The target is a Sel1 repeat family protein from Rheinheimera, and the binder is a nanobody.

Target sequence: MKMLMTLTAVLLSSQVFASAPEEVVIKDFEYTNKYELALRQTKHSDKGKAFPVLLEYAKYGEKLAQYMVGTFYLSGIGTEANPTEGLIWIGTALEQRTAEWQRTYDNITAKLPDDQKAMLNDLVKKRIELYGVQAQKMSCRNEAAVMGSNKRYHVCTKIRDGAQRVTVVKYPNS

Starting nanobody: QVQLVETGGGLVQPGGSLRLSCTASGFTSGNYVMTWYRQAPGKQRELVAVIEAILNSANYTDSVRGRFTISRDNTKNMVYLQMNSLKPEDTAVYYCNVFLGKSWGQGTQVTVSS

Predicted starting complex, target first:
Amino acid sequence: MKMLMTLTAVLLSSQVFASAPEEVVIKDFEYTNKYELALRQTKHSDKGKAFPVLLEYAKYGEKLAQYMVGTFYLSGIGTEANPTEGLIWIGTALEQRTAEWQRTYDNITAKLPDDQKAMLNDLVKKRIELYGVQAQKMSCRNEAAVMGSNKRYHVCTKIRDGAQRVTVVKYPNS
Amino acid sequence: QVQLVETGGGLVQPGGSLRLSCTASGFTSGNYVMTWYRQAPGKQRELVAVIEAILNSANYTDSVRGRFTISRDNTKNMVYLQMNSLKPEDTAVYYCNVFLGKSWGQGTQVTVSS
């Protein structure tokens, strides 16, 4: 009888789509202007006011936003202090290989026991599945520090389409 | 201030089960990674299980994987540890905390003995 095969197929498809992400397309100038305003706010004495927008852009995959949100969580700037959340965001930002950020992460994590480091690494990998380069439709490349130089730095940016728009991926439970 | 209260420990025979509960209060909001640790007499406190807030993804140390299940109910500020197929080496005081937290509750004693 065919009924057993039908039930199996329905159960598998239901679980696969329970938390499907939503793609949202944003005009580049709107995306960029909001982000740049938040970045300028971080230069002021009340920089914690930038935290909600920086967190929004961290979830969109922006590596500087992920790093800054991470440091704000460590220090309780604009948010209740949460050192674990801070380290997870900094670890996520390190998909962009940034020497200063790596030094910050290494200095904070240097004294953790190996089992805690391993668990932190797993937490970072899970965060990357939602807000990482691939998940948030970004690309990474090595850019020359100056034209013609052998010195390069790793940078990750949002992909723009032919109509100058970016895509962000939103998750229902975030 | 965060407050952590562990309950549900007790004496159980090998192969038995216990469910530990943790009331975690004093959080305003956010994505707190919650953890169970344990400390056997004369040993260092060790990590047992971790659960993150966004996806409720869990991970475990190798010695408990497949036997223990961490879960949470954010509406009640509760974290749980279901412990199955208990072994004498699981005997310890069990503590919950935020991951990498430095403040500790009293813990709850689990004793696995025939």
């Amino acid at each position: 009888m065919k009924m057993l095969m039908t039930l199996t197929a329905v159960l598998l498809s239901s679980q696969v789509f329970a938390s499907a992400p939503e793609e949202v397309v944003i005009k580049d100038f709107e995306y960029t202007n909001k982000y740049e305003l938040a970045l300028r706010q971080t230069k002021h004495s009340d920089k914690g006011k930038a935290f909600p927008v920086l967190l929004e852009y961290a979830k969109y995959g922006e590596k500087l936003a992920q790093y800054m949100v991470g440091t704000f969580y460590l220090s309780g700037i604009g948010t209740e202090a949460n050192p674990t959340e801070g380290l997870i965001w900094i670890g996520t930002a390190l998909e962009q290989r940034t020497a200063e950020w790596q030094r910050t992460y290494d200095n904070i994590t240097a004294k953790l026991p190996d089992d805690q480091k391993a668990m932190l690494n797993d937490l970072v990998k899970k965060r990357i599945e939602l807000y990482g380069v691939q998940a948030q439709k970004m690309s990474c490349r090595n850019e020359a520090a100056v034209m013609g130089s052998n010195k390069r730095y790793h940078v990750c940016t949002k992909i723009r389409d032919g109509a100058q728009r970016v895509t962000v991926v939103k998750y229902p439970n975030s | 201030q965060v407050q952590l209260v562990e309950t549900g420990g007790g004496l159980v025979q090998p192969g038995g089960s216990l469910r530990l509960s943790c009331t975690a209060s004093g959080f305003t909001s956010g994505n707190y990674v919650m953890t169970w640790y344990r400390q056997a007499p004369g040993k260092q406190r060790e990590l047992v299980a971790v659960i993150e807030a966004i996806l409720n993804s869990a991970n475990y140390t190798d010695s408990v994987r497949g036997r223990f299940t961490i879960s949470r109910d954010n509406t009640k500020n509760m974290v749980y540890l279901q412990m199955n197929s208990l072994k004498p080496e699981d005997t310890a005081v069990y503590y919950c905390n935020v991951f990498l937290g430095k403040s500790w509750g009293q813990g709850t004693q689990v004793t696995v003995s025939s």

Every structure and every ranking here is a computed estimate of interface quality, with no laboratory measurement behind it.

### Y32R/L55Y/N59Y/F99N

The first design changed CDR1 (Y32R), CDR2 (L55Y and N59Y) and CDR3 (F99N) together, and it ranked far worse than the start, which remained the incumbent. Tyr32 had hydrogen-bonded to the target's Glu80 and packed on its Asn82, Leu55 had packed on target Leu130, and Asn59 had touched Met119 and hydrogen-bonded to Asp122. Phe99 had reached furthest, packing on Thr84, Gln116, Met119, Leu120 and Leu123. The model could no longer place the binder dependably. Swapping a large aromatic for a small polar side chain at 99 probably hurt, but the four mutations cannot be separated.

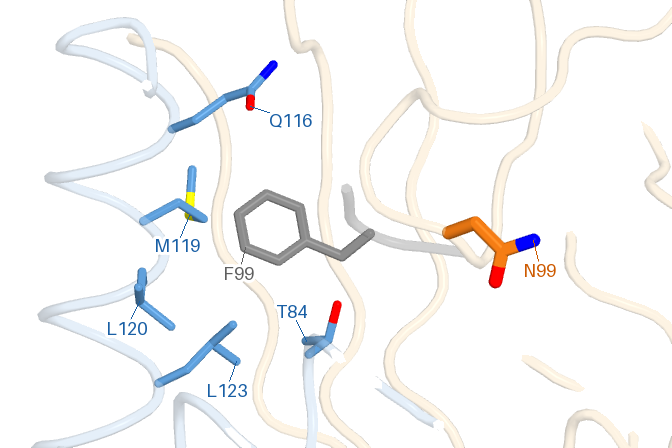
F99N, laid onto the earlier design's pose, with the old side chain in gray, the new one in orange and target residues Thr84, Gln116, Met119, Leu120 and Leu123 in blue. These views use one predicted model apiece and draw its polar contacts as dashes; some don't hold up in repeat predictions, and the text doesn't count them.

### A58G

This mutation, near the end of CDR2, ranked about level with the incumbent, so it was not carried forward. Ala58 had only grazed the target's Lys126, and Gly58 did the same. Next to it, the binder's Asn59 exchanged its hydrogen bond to target Asp122 for one to Lys126. Removing one methyl group from a residue that contributed so little would be expected to change little.

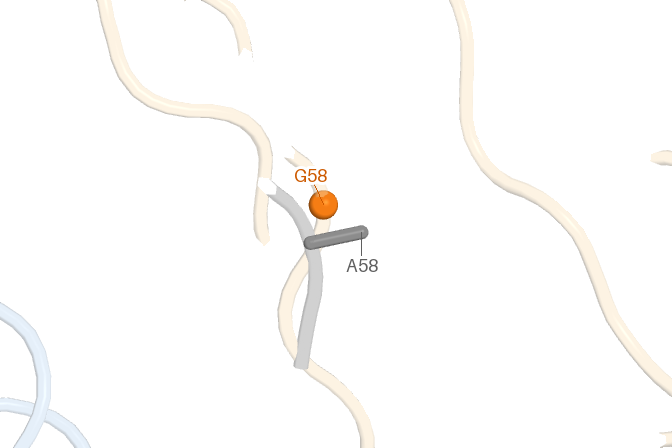
A58G in CDR2, with no target residue close enough to be drawn.

### F27I/V33L/S57D/F99Q

Two CDR1 mutations (F27I and V33L), one in CDR2 (S57D) and one in CDR3 (F99Q) gave a design that ranked far worse, and the incumbent stayed. Phe27 had no lasting contact with the target and Ser57 only brushed Lys126, whereas Val33 packed on target Thr84 and Leu123, and Phe99 filled the same greasy patch as before. No reliable placement survived. Polar glutamine is a poor match for that patch, which may be part of the reason, though the blame cannot be assigned to any one change.

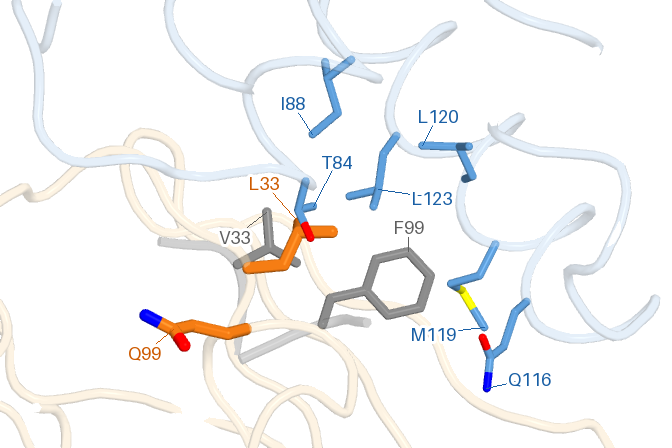
F99Q and V33L, laid onto the earlier design's pose, with target residues Thr84, Ile88, Gln116, Met119, Leu120 and Leu123.

### N31D

Placing an aspartate at position 31 in CDR1 made the design rank worse, and the incumbent was kept. The backbone of residue 31 hydrogen-bonded to the target's Asn82 both before and after, so the listed contact does not explain the drop. A likely reason is charge: the mutation brought a negative side chain to an edge of the target that already carries Glu80 and Glu85.

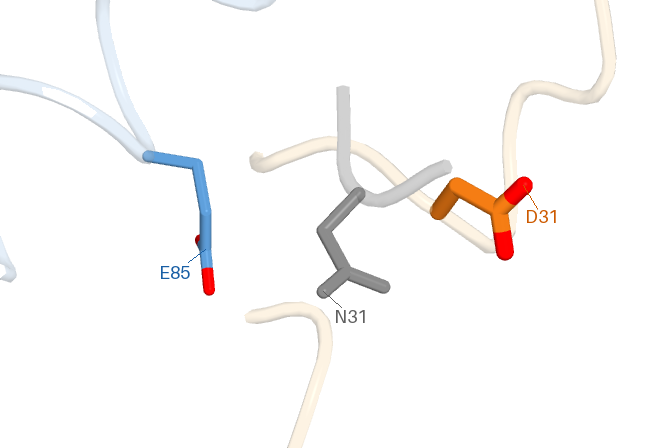
N31D in CDR1, with target residue Glu85.

### F99I

Here Phe99 alone was changed, to isoleucine, and the design ranked far worse; the incumbent did not change. Phenylalanine had packed across Thr84, Gln116, Met119, Leu120 and Leu123 of the target, while its backbone hydrogen-bonded to Thr84. With isoleucine, the model found no trustworthy binding arrangement. Because isoleucine is also hydrophobic, greasiness alone seems not to be enough; the size and flat aromatic ring of phenylalanine probably matter.

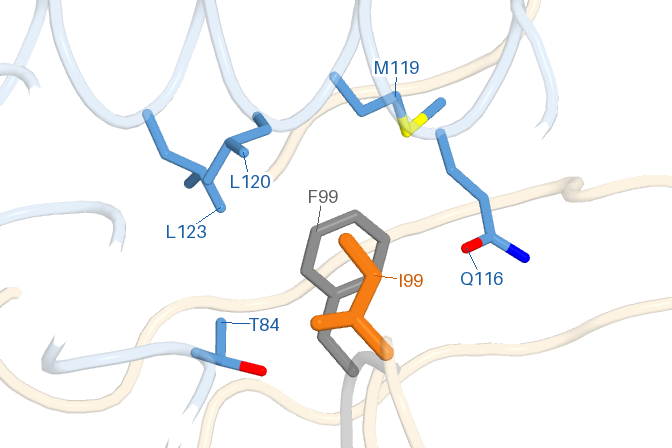
F99I in CDR3, with target residues Thr84, Gln116, Met119, Leu120 and Leu123.

### S57I

Isoleucine at CDR2 position 57 ranked far worse, leaving the incumbent in place. Ser57 had merely skimmed target Lys126, and Ile57 packed on it properly. The binder's Ile54 also gained a contact with target Ser174, while Val33 lost its packing on Leu123. These exchanges do not account for so large a fall. They do show that more contact at one residue need not mean a stronger predicted interaction overall.

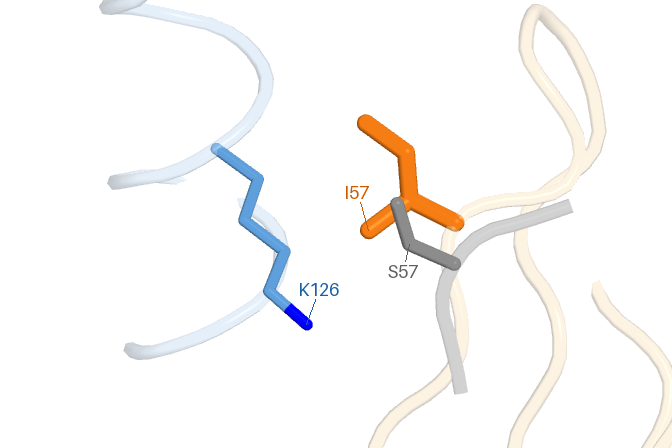
S57I in CDR2, with target residue Lys126.

### L100R

Arginine in place of Leu100, beside Phe99 in CDR3, ranked far worse, and the incumbent stood. Leu100 had packed on the target's Leu112 and Gln116. Arg100 left the model without a dependable pose. A long, charged side chain is likely a poor fit where a hydrophobic one had rested against Leu112.

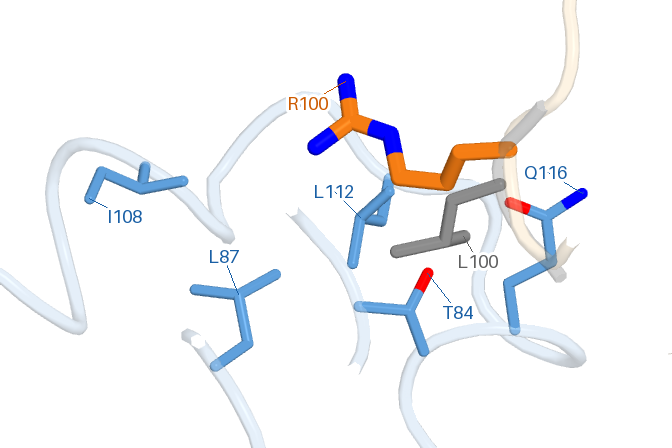
L100R in CDR3, with target residues Thr84, Leu87, Ile108, Leu112 and Gln116.

### L100V

Valine at the same position ranked better, and L100V was carried forward in the new incumbent. The side chain gave up its packing on target Leu112 and Gln116, but the backbone of Val100 now hydrogen-bonded to Thr84. The backbone of Phe99 moved its own hydrogen bond from Thr84 to Gln116, which Tyr37 in the framework also hydrogen-bonded, although Phe99 no longer packed on Leu123. The smaller hydrophobic side chain may have let this loop settle into a better modelled arrangement.

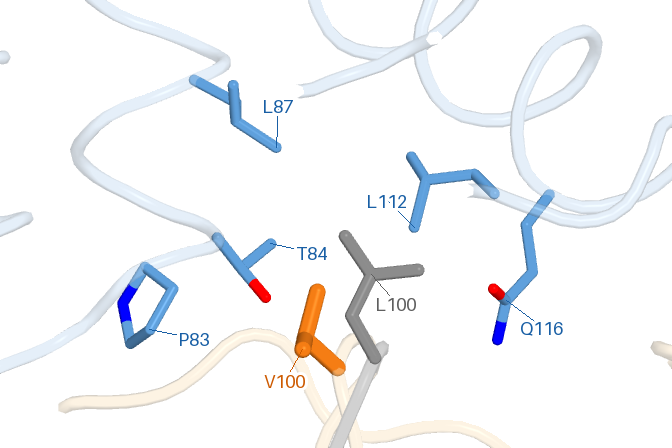
L100V in CDR3, with target residues Pro83, Thr84, Leu87, Leu112 and Gln116.

### L55G/A58T/F99L/V100L

This design paired two CDR2 mutations, L55G and A58T, with two in CDR3, F99L and V100L, and ranked far worse than the L100V incumbent, which was retained. Gly55 only grazed target Asn173 where Leu55 had packed on Leu130, and Thr58 gained a backbone hydrogen bond to Lys126. Leu100 returned to Leu112 and Gln116. Leu99 packed on Thr84 alone, losing Gln116, Met119 and Leu120. That shrunken footprint, from a smaller side chain without a ring, is a plausible main cause, but the combination does not prove it.

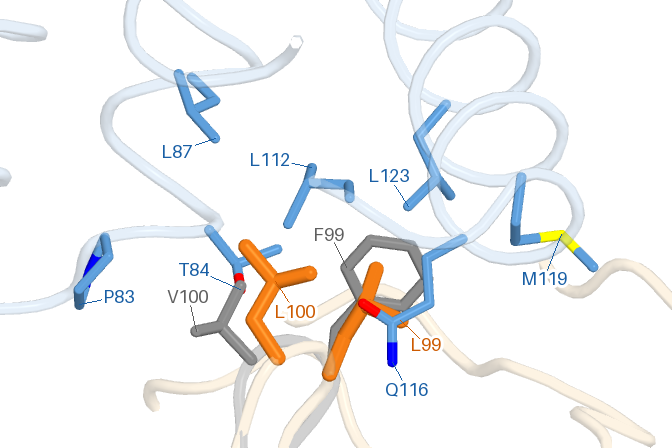
F99L and V100L in CDR3, with target residues Pro83, Thr84, Leu87, Leu112, Gln116, Met119 and Leu123.

### N31K/E52D/I54V/L55G

One CDR1 mutation (N31K) and three in CDR2 (E52D, I54V and L55G) produced a design that ranked far worse, so nothing was carried forward. Lys31 formed a salt bridge with the target's Glu80 and kept the backbone hydrogen bond to Asn82. Against that, Asp52 lost the packing on Leu123, Val54 lost Arg127 and Ser174, and Gly55 lost Leu130. All three CDR2 replacements were shorter than the originals, which probably explains the lost reach, and the new salt bridge did not make up for it.

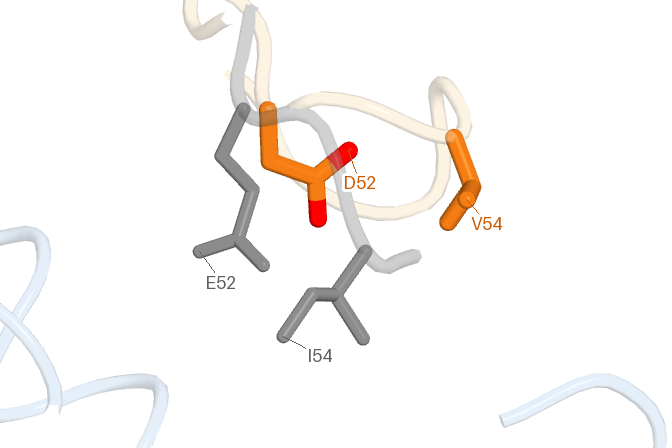
I54V and E52D in CDR2, with the old binder laid onto the new pose and no target residue close enough to be drawn.

### A53K

Lysine at CDR2 position 53 ranked worse, and the L100V design remained the incumbent. Neither Ala53 nor Lys53 held a lasting contact with the target. Elsewhere, Thr28 gained a hydrogen bond to target Glu80 and Asn31 gained one to Glu85, while the backbone of Phe99 lost its hydrogen bond to Gln116. The contacts give no clear reason for the decline.

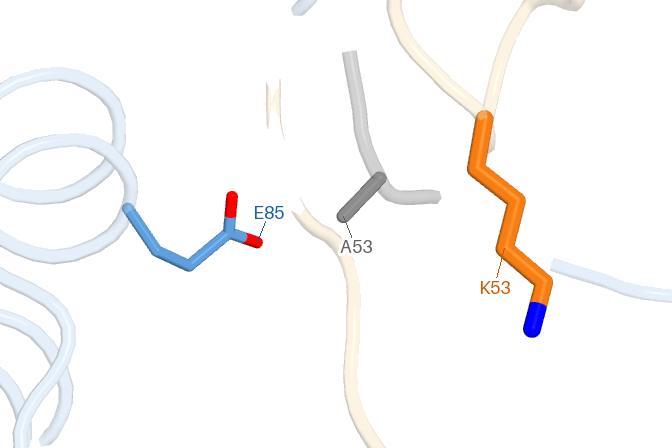
A53K in CDR2, with target residue Glu85.

### L55G

Tested alone, glycine at CDR2 position 55 ranked about the same as the incumbent and was not adopted. Leu55 had packed on target Leu130, and Gly55 touched nothing consistently. The leucine's contact therefore appears to add little to the predicted interaction, perhaps because it is a single patch at the edge of a larger interface.

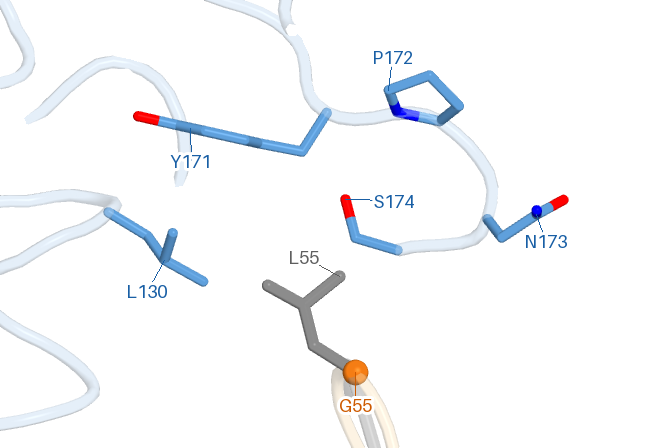
L55G in CDR2, with target residues Leu130, Tyr171, Pro172, Asn173 and Ser174.

### N31I

Isoleucine at CDR1 position 31 ranked worse, and the incumbent was unchanged. The backbone hydrogen bond from Asn31 to target Asn82 disappeared, leaving Ile31 only skimming that residue. Thr28 gained contact with Glu80 and Phe99 packed on Leu123 again, but Tyr37 and the backbone of Phe99 both lost their hydrogen bonds to Gln116. A hydrophobic side chain probably suits this polar edge of the target poorly.

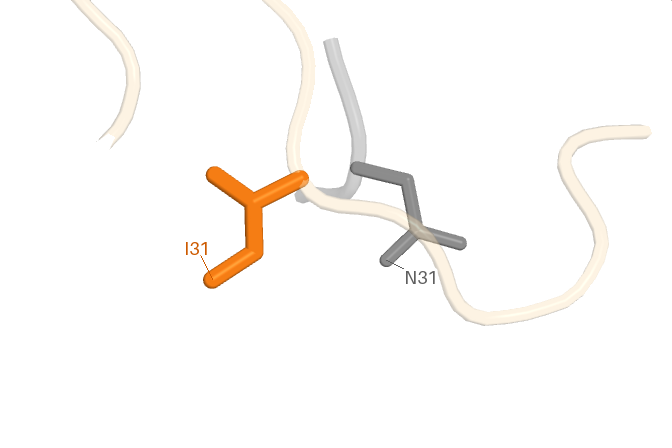
N31I in CDR1, with no target residue close enough to be drawn.

### V100H

Histidine at CDR3 position 100 ranked far worse, and Val100 was kept. The valine's backbone had hydrogen-bonded to the target's Thr84; with His100 the model offered no pose worth relying on. Histidine is both larger and more polar than valine, and either property could be unwelcome here.

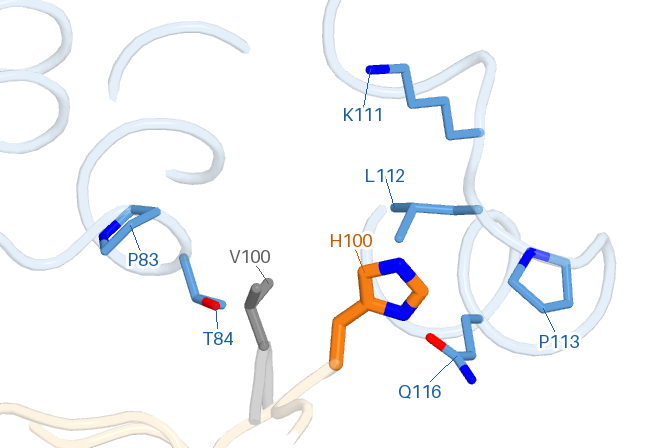
V100H in CDR3, with target residues Pro83, Thr84, Lys111, Leu112, Pro113 and Gln116.

### N31Y/I54Y/L55S/V100L

Combining N31Y in CDR1, I54Y and L55S in CDR2, and V100L in CDR3 gave a design that ranked worse, so the incumbent held. Tyr31 traded the contact with target Asn82 for a hydrogen bond to the backbone of Asn173. Tyr54 kept Arg127 and Ser174 and added Lys59, Trp89 and Tyr131, while Ser55 barely met Leu130. Leu100 packed on Leu112 and Gln116 again, but framework residues Tyr37 and Leu47 lost contacts with Gln116, and Leu47 also lost Asp115. The broad new contacts of Tyr54 may have come at the expense of the framework side, though no single mutation can be held responsible.

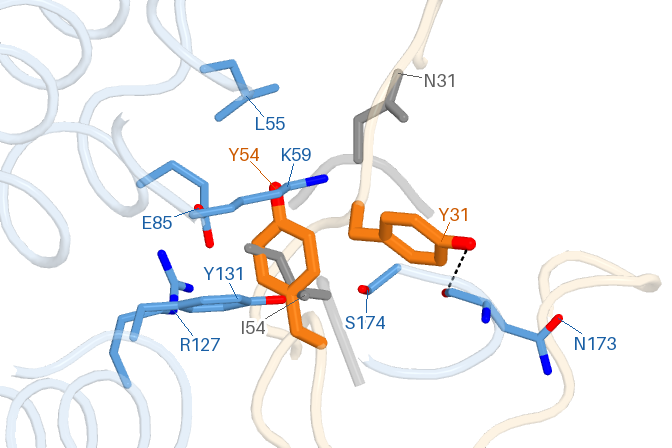
I54Y and N31Y, with target residues Leu55, Lys59, Glu85, Arg127, Tyr131, Asn173 and Ser174.

### V33Y

Tyrosine at CDR1 position 33 ranked far worse, and the incumbent survived. Val33 had packed on the target's Thr84, next to the area covered by Phe99. With Tyr33, no credible placement emerged. The likeliest explanation is size: a bulky ring where a compact side chain had fitted.

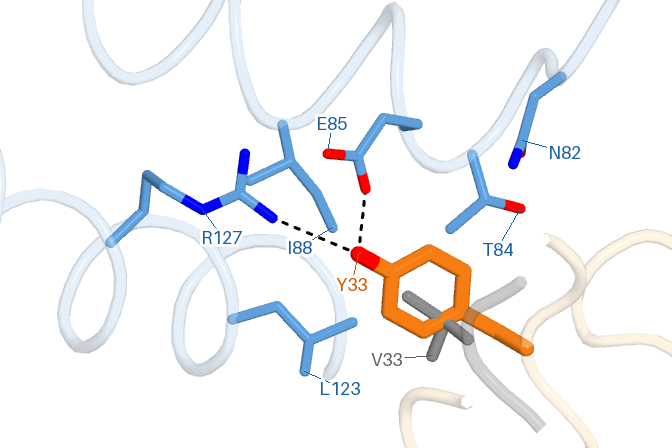
V33Y in CDR1, with target residues Asn82, Thr84, Glu85, Ile88, Leu123 and Arg127.

### A53N

Asparagine at CDR2 position 53 ranked better, and A53N joined L100V in the new incumbent. Ala53 had made no lasting contact, whereas Asn53 hydrogen-bonded to the target's Glu85. Nearby, Ile54 added packing on Leu130, Ser57 packed on Lys126, and Tyr37 packed on Gln116. A small polar side chain seems well matched to the charged Glu85.

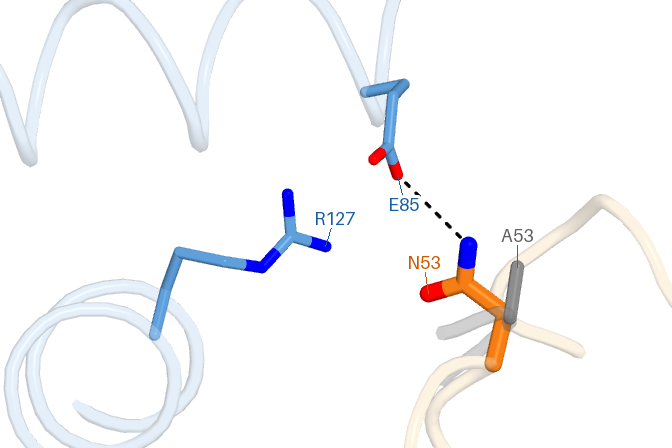
A53N in CDR2, with target residues Glu85 and Arg127.

### L55R/S57T/A58P/N59I

Four CDR2 mutations, L55R, S57T, A58P and N59I, gave a design that ranked better, and all four were carried forward. Arg55 still packed on target Leu130 and Thr57 still packed on Lys126, while Pro58 lost a glancing contact with Lys126. Ile59 gave up the hydrogen bond to Asp122 but packed on Met119, Asp122 and Leu123, and Asn53 gained a hydrogen bond to Arg127. A hydrophobic side chain at 59 plausibly suits Met119 and Leu123, but the gain belongs to the set, not to any one member.

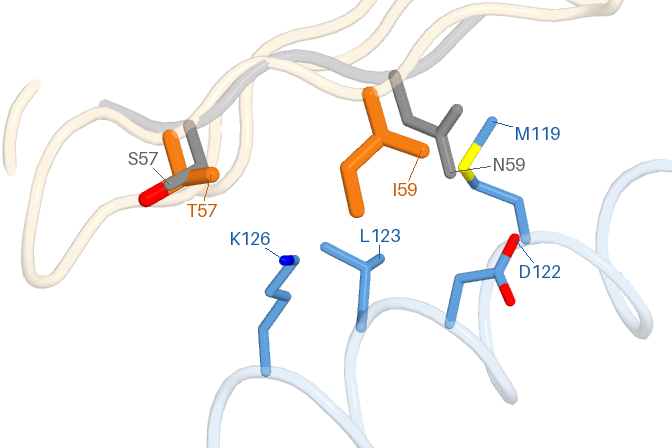
N59I and S57T in CDR2, with target residues Met119, Asp122, Leu123 and Lys126.

### The best design

This last design was the best overall, and it ranked far better than the start. It carries L100V, A53N, L55R, S57T, A58P and N59I.

Final nanobody: QVQLVETGGGLVQPGGSLRLSCTASGFTSGNYVMTWYRQAPGKQRELVAVIENIRNTPIYTDSVRGRFTISRDNTKNMVYLQMNSLKPEDTAVYYCNVFVGKSWGQGTQVTVSS

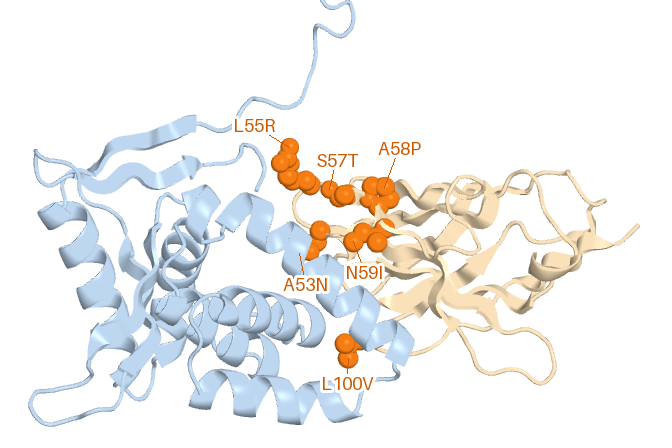
The whole final complex, with the target in pale blue, the binder in pale orange and the side chains that differ from the start as orange spheres.

### What this target wants from a binder

The predictions favor a hydrophobic core centered on the binder's Phe99, set against target Thr84, Gln116, Met119, Leu120 and Leu123. Position 99 should stay phenylalanine: isoleucine alone was predicted to be far worse, and designs containing asparagine, glutamine or leucine there fared no better. Beside it, position 100 favors compact, hydrophobic valine over leucine, and arginine and histidine are best avoided. Position 33 also favors valine; tyrosine appears too large, while leucine was tried only in a failing combination.

Around the target's Glu80, Asn82 and Glu85, the predictions favor polar side chains without a negative charge. Asn31 outranked both aspartate and isoleucine, and Asn53 outranked alanine and lysine. Tyr32, which meets Glu80 and Asn82, is worth keeping, though it was changed only once and in company.

The rest of CDR2 calls for more caution. Position 55 tolerates glycine, so its contact with Leu130 looks optional. At 57, threonine was accepted within a successful set, whereas isoleucine alone was strongly disfavored. Isoleucine at 59, facing Met119 and Leu123, and proline at 58 are promising but were never tested separately. Ile54 is a sensible default, since valine and tyrosine appeared only in designs that ranked lower.

Finally, added contacts are not a reliable guide by themselves: S57I and A53K both gained some and still ranked lower. The predictions favor protecting the Phe99 core first and adjusting the edges one mutation at a time.